# Antibody Fv design against a bacterial VOC domain-containing protein

The starting design was an antibody Fv that sat across strands and neighbouring loops of a bacterial VOC domain-containing protein. All structures and effects on binding are computed estimates, untested by experiment.

Target sequence: MQIKFSSITVIDQEQALQFYTRQLGFTKMADIPMGPYRWLTVISPEGVEGTELVLEPLGFPPSAAYQKALFDAGIPATAFITKDIQAEYKRLKEAGVVFRGEPVSMGPITAVLFEDTCGNLINLVQPPM

Starting design: VH: EVQLVESGGGLIQPGGSLRLSCVVSGFILGKYVLSWIRQAPGKGLEWVSVIDFFGDISYADSVKGRFTISRDSSQNTLYLQMNSLRAEDTAVYYCARLMPGPQAWGQGTLVTVSS VL: DIQMTQSPSPLSASVGDRVTITCQASQDINNKLNWYQQKPGKAPKLLIHDASKLQAGVPSRFSGSGSGTDFTFTISSLQPEDIATYYCQQSYESIGTFGGGTKVEIK

Predicted complex (target, then binder):
């Protein structure tokens, strides 16, 4: 058994695709029409091979309420790993990504929150090396 | 609203054991760096233990081998098991959510180690 | 075992005064130094991280500077609500040591 798909809910799938590909540098992997929505996935060139992030539509009202509750409470939807958080922060900030403050260190770990423009906060983390 | 509430403090004799609990609400334990910090009466702050995003744990040298940090996501609770207690462990013990985002601290629970 | 030496302790000043607190690390910690405020009976509050970066909502009268081993915390114009004990804390290690604290009092 493997975890092949992880998912994040997004307000608008096309807007999410543009953010995750153009701003974050991910690559579109699957894009299959599913009625009014798409089976839409992206991969990270730096990520675990064969693992895909599903950009899920908000078609179920409890999911929309949950996403908004997390966002309003400042709770990240998920975390992404970087090898160099200062370089990544600089690159993404120059690309117009909105951050909640600057990277903060706690020993060997550094992290910062950013908004994905899709209703989510993402925890960007540099782990111990 | 984010809240952390410590409990389990009290008076104990040297060599005894206590388990502190920190019940949280308004956030998900596993998404944060969590810590115990203590303050002896009239003294400064001392980091005791930390558990990070990856489940990696560190302890202050003064408590290594005697204290154990753990978390139980099903009960939304962070624990500190304190064994072989000494007089110098007397302090107010705080639990804290450190990162990502703003820090949140509890009000503390007093542990007194005295005969 | 990074030792943090903090001075002065205690400190008395008048409302409107510039208050300066220094912190010295026993080894180079780059800019990995935090400043905390603790009011009586309350948990500590982080004011400044990475030597000079203000936390959101922290008044601009608070500032920090330094790198390596020598660090300075400044209140540009002391206010009555700034009565507290201030701690420096290194974040260079997973278990971060604190300075001894500086109790700031109003004359």
């Amino acid at each position: 058994m493997q975890i092949k798909f992880s998912s994040i809910t997004v307000i608008d799938q096309e807007q999410a695709l543009q953010f995750y590909t153009r701003q974050l540098g991910f690559t579109k992997m699957a894009d299959i029409p599913m009625g009014p929505y798409r089976w839409l996935t992206v991969i990270s060139p730096e990520g675990v091979e064969g693992t895909e992030l599903v950009l899920e539509p908000l078609g179920f009202p409890p999911s929309a309420a949950y996403q908004k509750a997390l966002f309003d409470a400042g709770i990240p939807a998920t975390a992404f790993i970087t090898k160099d958080i200062q370089a990544e922060y600089k690159r993404l900030k120059e690309a117009g990504v909105v951050f909640r403050g600057e990277p903060v260190s706690m020993g060997p770990i550094t992290a910062v929150l950013f908004e994905d423009t899709c209703g989510n906060l993402i925890n960007l983390v540099q782990p111990p090396m | 609203e984010v809240q952390l509430v410590e409990s389990g403090g009290g008076l104990i004799q040297p060599g005894g054991s206590l388990r502190l609990s920190c019940v949280v609400s308004g956030f998900i334990l596993g998404k944060y760096v969590l810590s115990w910090i203590r303050q002896a009466p009239g003294k400064g702050l001392e980091w005791v233990s930390v558990i990070d995003f990856f489940g990696d744990i560190s302890y202050a040298d003064s408590v290594k081998g005697r204290f154990t940090i753990s978390r139980d996501s099903s009960q939304n609770t962070l624990y500190l098991q304190m064994n072989s207690l000494r007089a110098e462990d007397t302090a107010v013990y705080y639990c804290a959510r450190l990162m990502p985002g703003p820090q949140a601290w509890g009000q503390g629970t007093l542990v007194t180690v005295s005969s | 075992d990074i030792q943090m030496t903090q001075s002065p302790s205690p400190l008395s000043a008048s409302v409107g005064d510039r208050v300066t607190i220094t912190c010295q690390a026993s080894q180079d910690i780059n800019n990995k130094l935090n400043w905390y405020q603790q009011k009586p009976g309350k948990a500590p509050k982080l004011l400044i991280h990475d030597a000079s970066k203000l936390q959101a909502g922290v008044p601009s009268r608070f500032s920090g500077s330094g790198s390596g081993t020598d660090f300075t915390f400044t209140i540009s114009s002391l206010q009555p609500e700034d009565i507290a004990t201030y701690y420096c804390q290194q974040s260079y290690e997973s278990i971060g040591t604190f300075g001894g604290g500086t109790k700031v009092e109003i004359k």

Numbering runs sequentially along each chain, not by an antibody scheme. Heavy-chain CDR-H2 and CDR-H3 covered a hydrophobic patch including target Met106, Ile109, Leu113 and Val125, while heavy-chain Lys31 hydrogen-bonded to the backbone of target Pro76 and Ala77. The light chain lay along target Glu102 to Gly107.

1. Heavy-chain I28L and Y32F were combined with light-chain K53F. Heavy-chain Ile28 had grazed target Tyr66, heavy-chain Tyr32 had skimmed target Gly74 to Pro76, and light-chain Lys53 had formed a salt bridge with target Glu102. The predicted verdict was an improved binder, which became the current lead. Heavy-chain Phe32 and Phe27 now packed against target Ile75, which heavy-chain Leu28 brushed, and light-chain Phe53 rested on target Glu102. Better burial of Ile75 may have outweighed the lost salt bridge, though no substitution was tested alone.

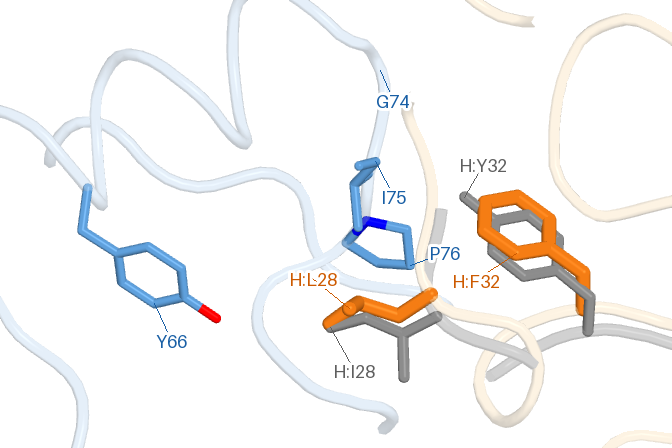
Heavy-chain Y32F and I28L near target Tyr66, Ile75 and Pro76, with old side chains gray, new ones orange and target residues blue. Dashes in these pictures mark polar contacts in a single prediction; the text follows the consensus of the predictions, so the two can differ.

2. Heavy-chain L98F and P100H altered CDR-H3, where Leu98 had packed against target Met106 and Pro100 against target Leu113 and Asn123. With both present, predicted binding appeared greatly diminished. No reliable pose emerged. The larger rings may have crowded the interface, or the loop may have needed proline's rigidity.

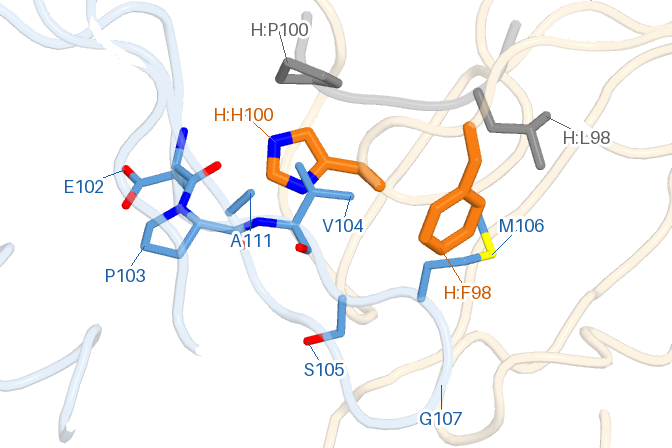
Heavy-chain P100H and L98F, overlaid on the earlier pose, near target Val104, Met106 and Ala111.

3. Heavy-chain G26I and P100K replaced a glycine that skimmed target Ala73 and Ile75, and the proline on target Leu113 and Asn123. Applied to the current lead, they were predicted to disfavor binding strongly. The variant could not be placed confidently. A flexible, charged lysine plausibly suited this largely nonpolar site poorly.

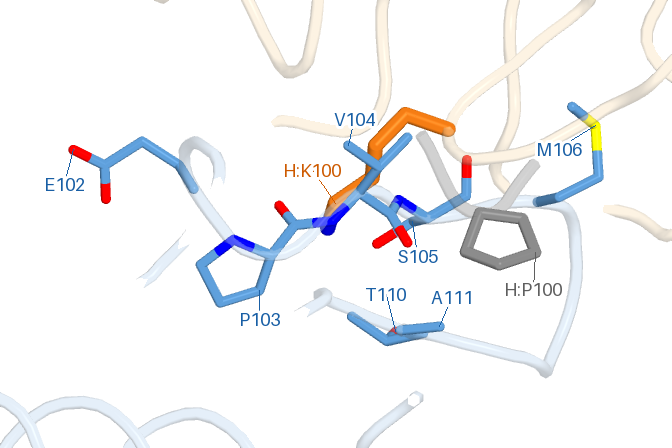
Heavy-chain P100K, overlaid on the earlier pose, near target Val104, Met106 and Ala111.

4. Light-chain S52T and Q55E changed two CDR-L2 residues with no steady target contact. The computed verdict was a greatly improved binder, and both were carried into the current lead. Neither new side chain engaged the target, but nearby light-chain Asp50 gained packing against target Ser105. The contacts did not explain so large a gain, although the loop may have settled more favorably.

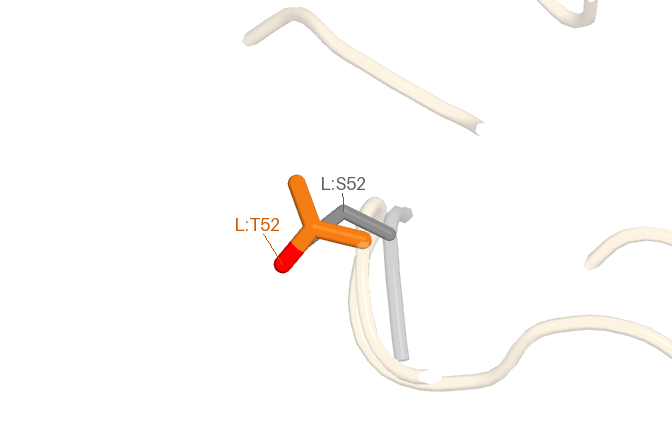
Light-chain S52T, with no target residue close enough to be drawn.

5. Heavy-chain V50I and L98Y enlarged two residues at target Met106, which Val50 had grazed and Leu98 had packed against. In their presence, modeled binding appeared sharply diminished. No dependable pose was found. Together with trial 2, this suggested too little room for an aromatic ring at heavy-chain position 98.

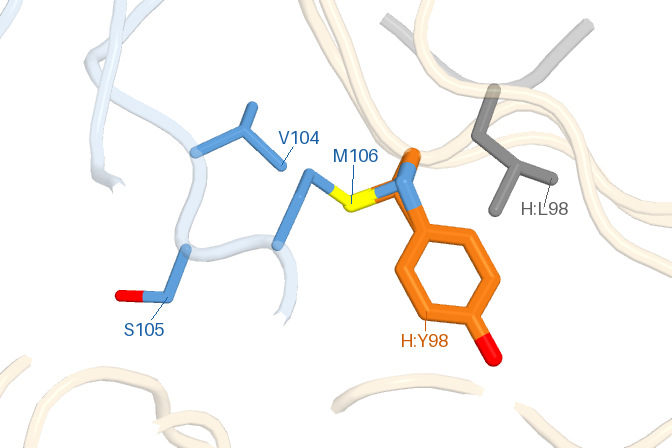
Heavy-chain L98Y near target Val104, Ser105 and Met106.

6. Heavy-chain K31H came with light-chain S91G and E93D. Heavy-chain Lys31 had packed against target Ile75 and Pro76 besides making its hydrogen bonds. Light-chain Ser91 had shared a backbone hydrogen bond with target Gly107, which light-chain Glu93 grazed. The set was predicted to disfavor binding heavily. The pose was uncertain. Histidine may have lacked lysine's reach, and glycine may have loosened CDR-L3.

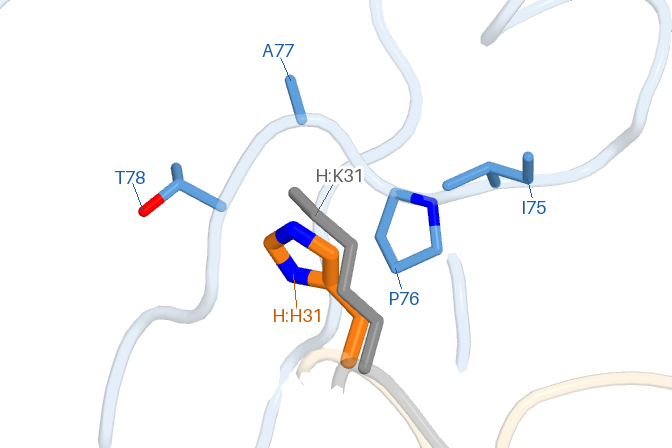
Heavy-chain K31H near target Ile75, Pro76 and Ala77.

7. Heavy-chain D52E and F53N joined light-chain E93M. Both heavy-chain residues had packed against target Ile109, Phe53 also against target Val125, while light-chain Glu93 had brushed target Gly107. The predicted verdict was a severely impaired binder. No convincing complex formed in the model, perhaps because a small, polar asparagine could not cover the hydrophobic patch.

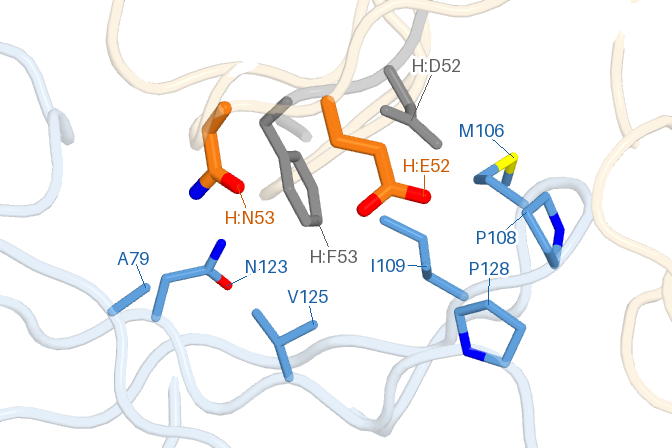
Heavy-chain F53N and D52E near target Met106, Ile109 and Val125.

8. Light-chain H49W and D50S replaced a framework histidine lying on target Glu102 and Val104, and an aspartate hydrogen-bonded to both backbone and side chain of target Ser105. With these, predicted binding appeared much diminished. Light-chain Trp49 kept the packing and added target Gly101, but light-chain Ser50 only brushed target Pro103. Losing the Ser105 hydrogen bonds was a likely cost.

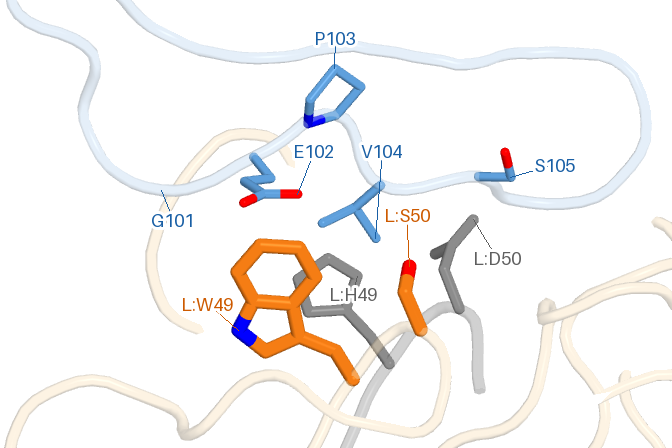
Light-chain H49W and D50S beside target Gly101 to Ser105.

9. Light-chain D50E, F53N and S91F changed residues that had contacted target Ser105, Glu102 and Gly107, respectively. Together they were computed to disfavor binding strongly. No pose was trustworthy. Glutamate kept the charge but may have been too long for the same hydrogen bonds, and phenylalanine may have crowded the target backbone.

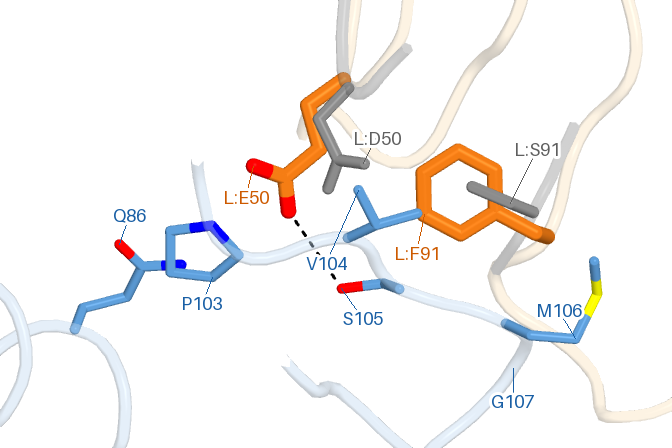
Light-chain D50E and S91F near target Ser105, Met106 and Gly107.

10. Heavy-chain F27Y and light-chain D50M altered residues that had engaged target Ile75 and Ser105, respectively. The modeled verdict was an impaired binder. Heavy-chain Tyr27 only grazed Ile75. Light-chain Met50 packed against Ser105 without hydrogen bonding, and light-chain Lys32 lost its bond there too, although light-chain Ser91 gained one to that residue's backbone. Packing apparently did not replace the polar network.

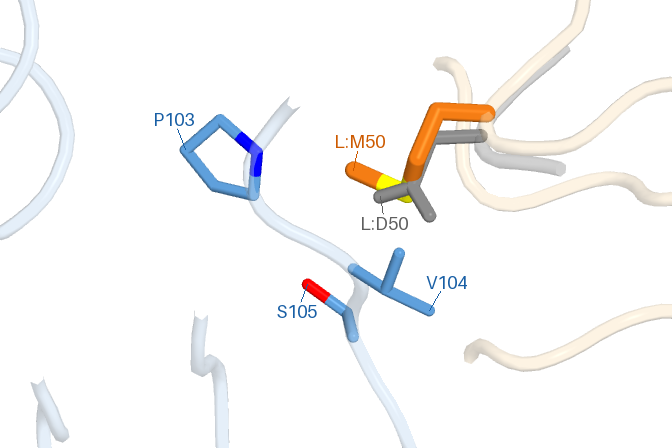
Light-chain D50M near target Pro103, Val104 and Ser105.

11. Heavy-chain G26Y and K31V accompanied light-chain H49K. The old residues had, in order, skimmed target Ala73 and Ile75, gripped target Ile75 to Ala77, and rested on target Glu102 and Val104. In this variant, predicted binding appeared greatly diminished. Heavy-chain Tyr26 packed against target Leu70 and Ile75, and light-chain Lys49 kept histidine's contacts, but heavy-chain Val31 merely brushed target Asn123. Heavy-chain Phe32 left Ile75, and light-chain Asp50 lost its bond to the target backbone. The lost hydrogen bonds probably outweighed the new packing.

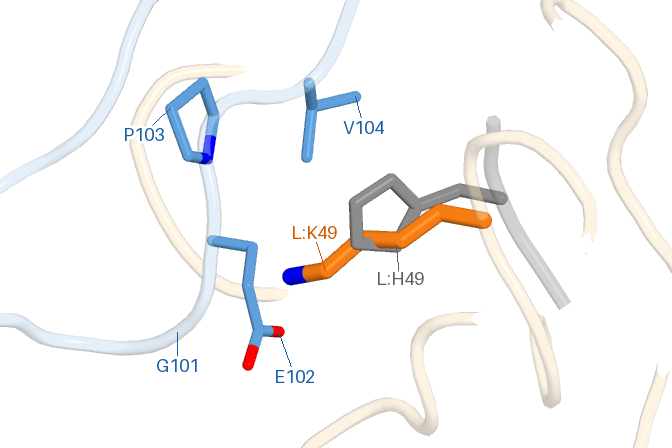
Light-chain H49K near target Glu102 and Val104.

12. Heavy-chain D52I and P100N replaced residues that had packed against target Ile109, and target Leu113 and Asn123, respectively. On the current lead, they were predicted to disfavor binding greatly. The placement was unreliable. As with earlier replacements at these positions, the shape of either loop may have been disturbed.

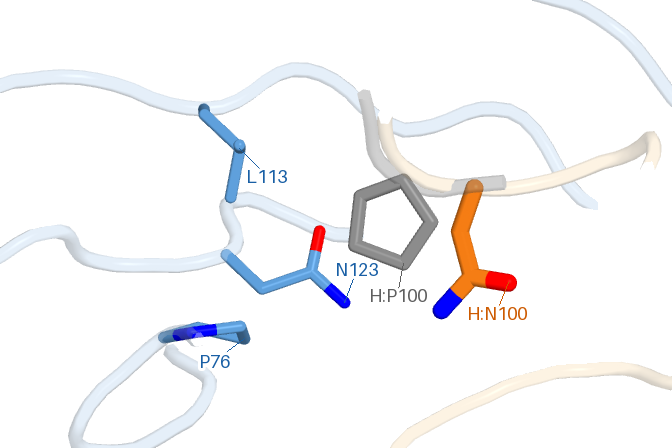
Heavy-chain P100N, overlaid on the earlier pose, near target Pro76, Leu113 and Asn123.

13. Heavy-chain L28K and light-chain F53W changed a leucine that grazed target Tyr66, Leu70 and Ile75, and a phenylalanine on target Glu102. The computed verdict was a badly impaired binder. No pose was well supported, leaving unclear whether charge near the nonpolar residues or the larger ring was responsible.

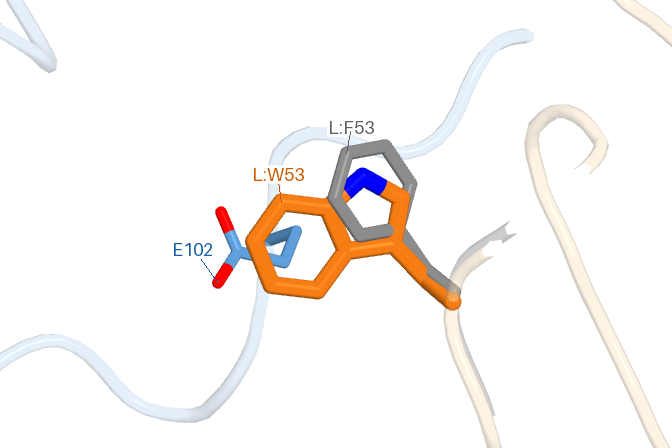
Light-chain F53W, overlaid on the earlier pose, near target Glu102.

14. Heavy-chain F54Y was paired with light-chain D50A. Heavy-chain Phe54 had nestled among target Ile81, Ile109, Val125, Pro127 and Pro128, and light-chain Asp50 had bonded to target Ser105. With both, modeled binding appeared far weaker. Heavy-chain Tyr54 lost Ile81 and Pro128, and light-chain Ala50 made no steady contact. The hydroxyl probably fitted the nonpolar pocket poorly, while alanine's side chain could not hydrogen-bond.

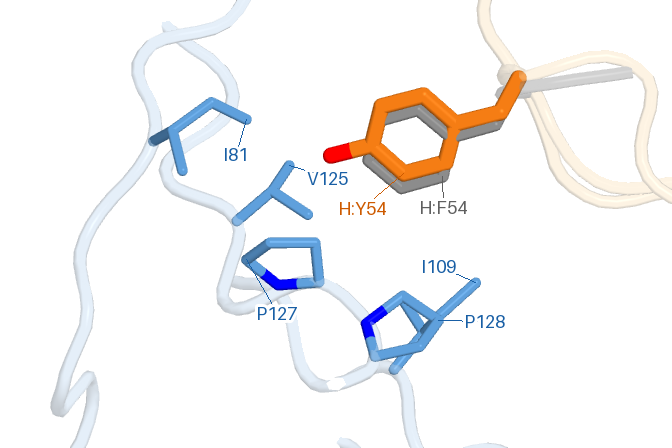
Heavy-chain F54Y among target Ile81, Ile109, Val125, Pro127 and Pro128.

15. Heavy-chain F32Y restored a tyrosine where phenylalanine had packed against target Ile75 and Pro76, and light-chain H49L replaced the histidine on target Glu102 and Val104. The pair was predicted to disfavor binding strongly. No confident placement resulted. Tyrosine had allowed a pose in the starting design, so the leucine or the combination may have been responsible.

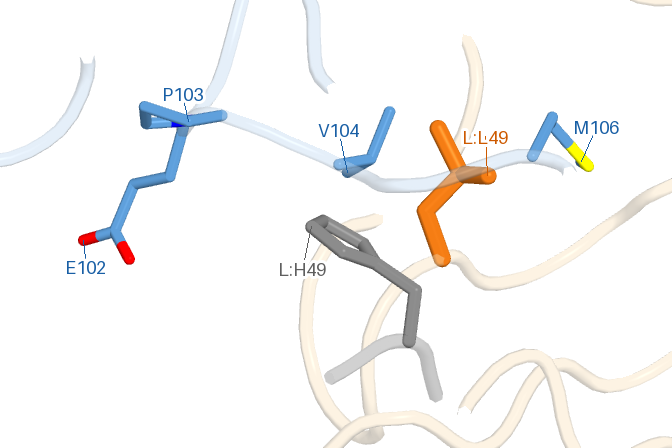
Light-chain H49L near target Glu102, Val104 and Met106.

The best design came from trial 4 and carried heavy-chain I28L and Y32F with light-chain S52T, K53F and Q55E. It was predicted to bind far better than the start, with a confidently modeled interface.

Final design: VH: EVQLVESGGGLIQPGGSLRLSCVVSGFLLGKFVLSWIRQAPGKGLEWVSVIDFFGDISYADSVKGRFTISRDSSQNTLYLQMNSLRAEDTAVYYCARLMPGPQAWGQGTLVTVSS VL: DIQMTQSPSPLSASVGDRVTITCQASQDINNKLNWYQQKPGKAPKLLIHDATFLEAGVPSRFSGSGSGTDFTFTISSLQPEDIATYYCQQSYESIGTFGGGTKVEIK

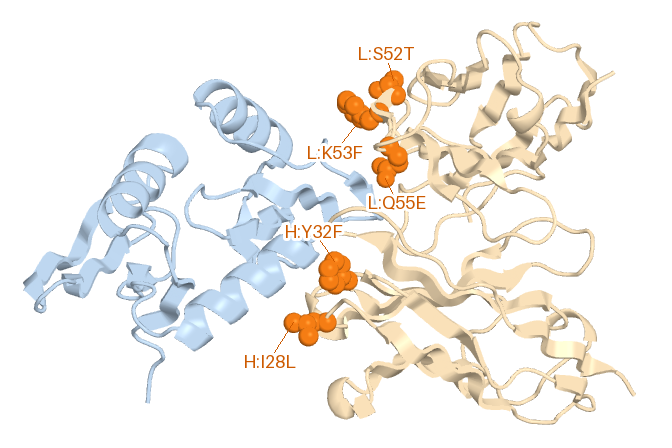
The final complex, with the target pale blue, the binder pale orange and side chains differing from the start as orange spheres.

The predictions favored close nonpolar packing in the heavy chain: Phe27 and Phe32 on target Ile75, Phe53 and Phe54 on target Ile109 and Val125, Leu98 and Met99 on target Met106, and Pro100 on target Leu113. Short heavy-chain Asp52 also lay against target Ile109.

The favored polar anchors were long heavy-chain Lys31 at the backbone of target Pro76 and Ala77, light-chain Asp50 and Lys32 at target Ser105, and the light-chain Ser91 backbone at target Gly107. Light-chain His49 and Phe53 covered target Glu102 without needing a salt bridge, with Thr52 and Glu55 in the same loop.

The predictions argued against aromatic rings at heavy-chain position 98, polar groups on the contacting heavy-chain phenylalanines, and replacing heavy-chain Lys31, Asp52 or Pro100 or light-chain His49, Asp50 or Ser91. Because every trial combined substitutions, each single-position preference remained an inference.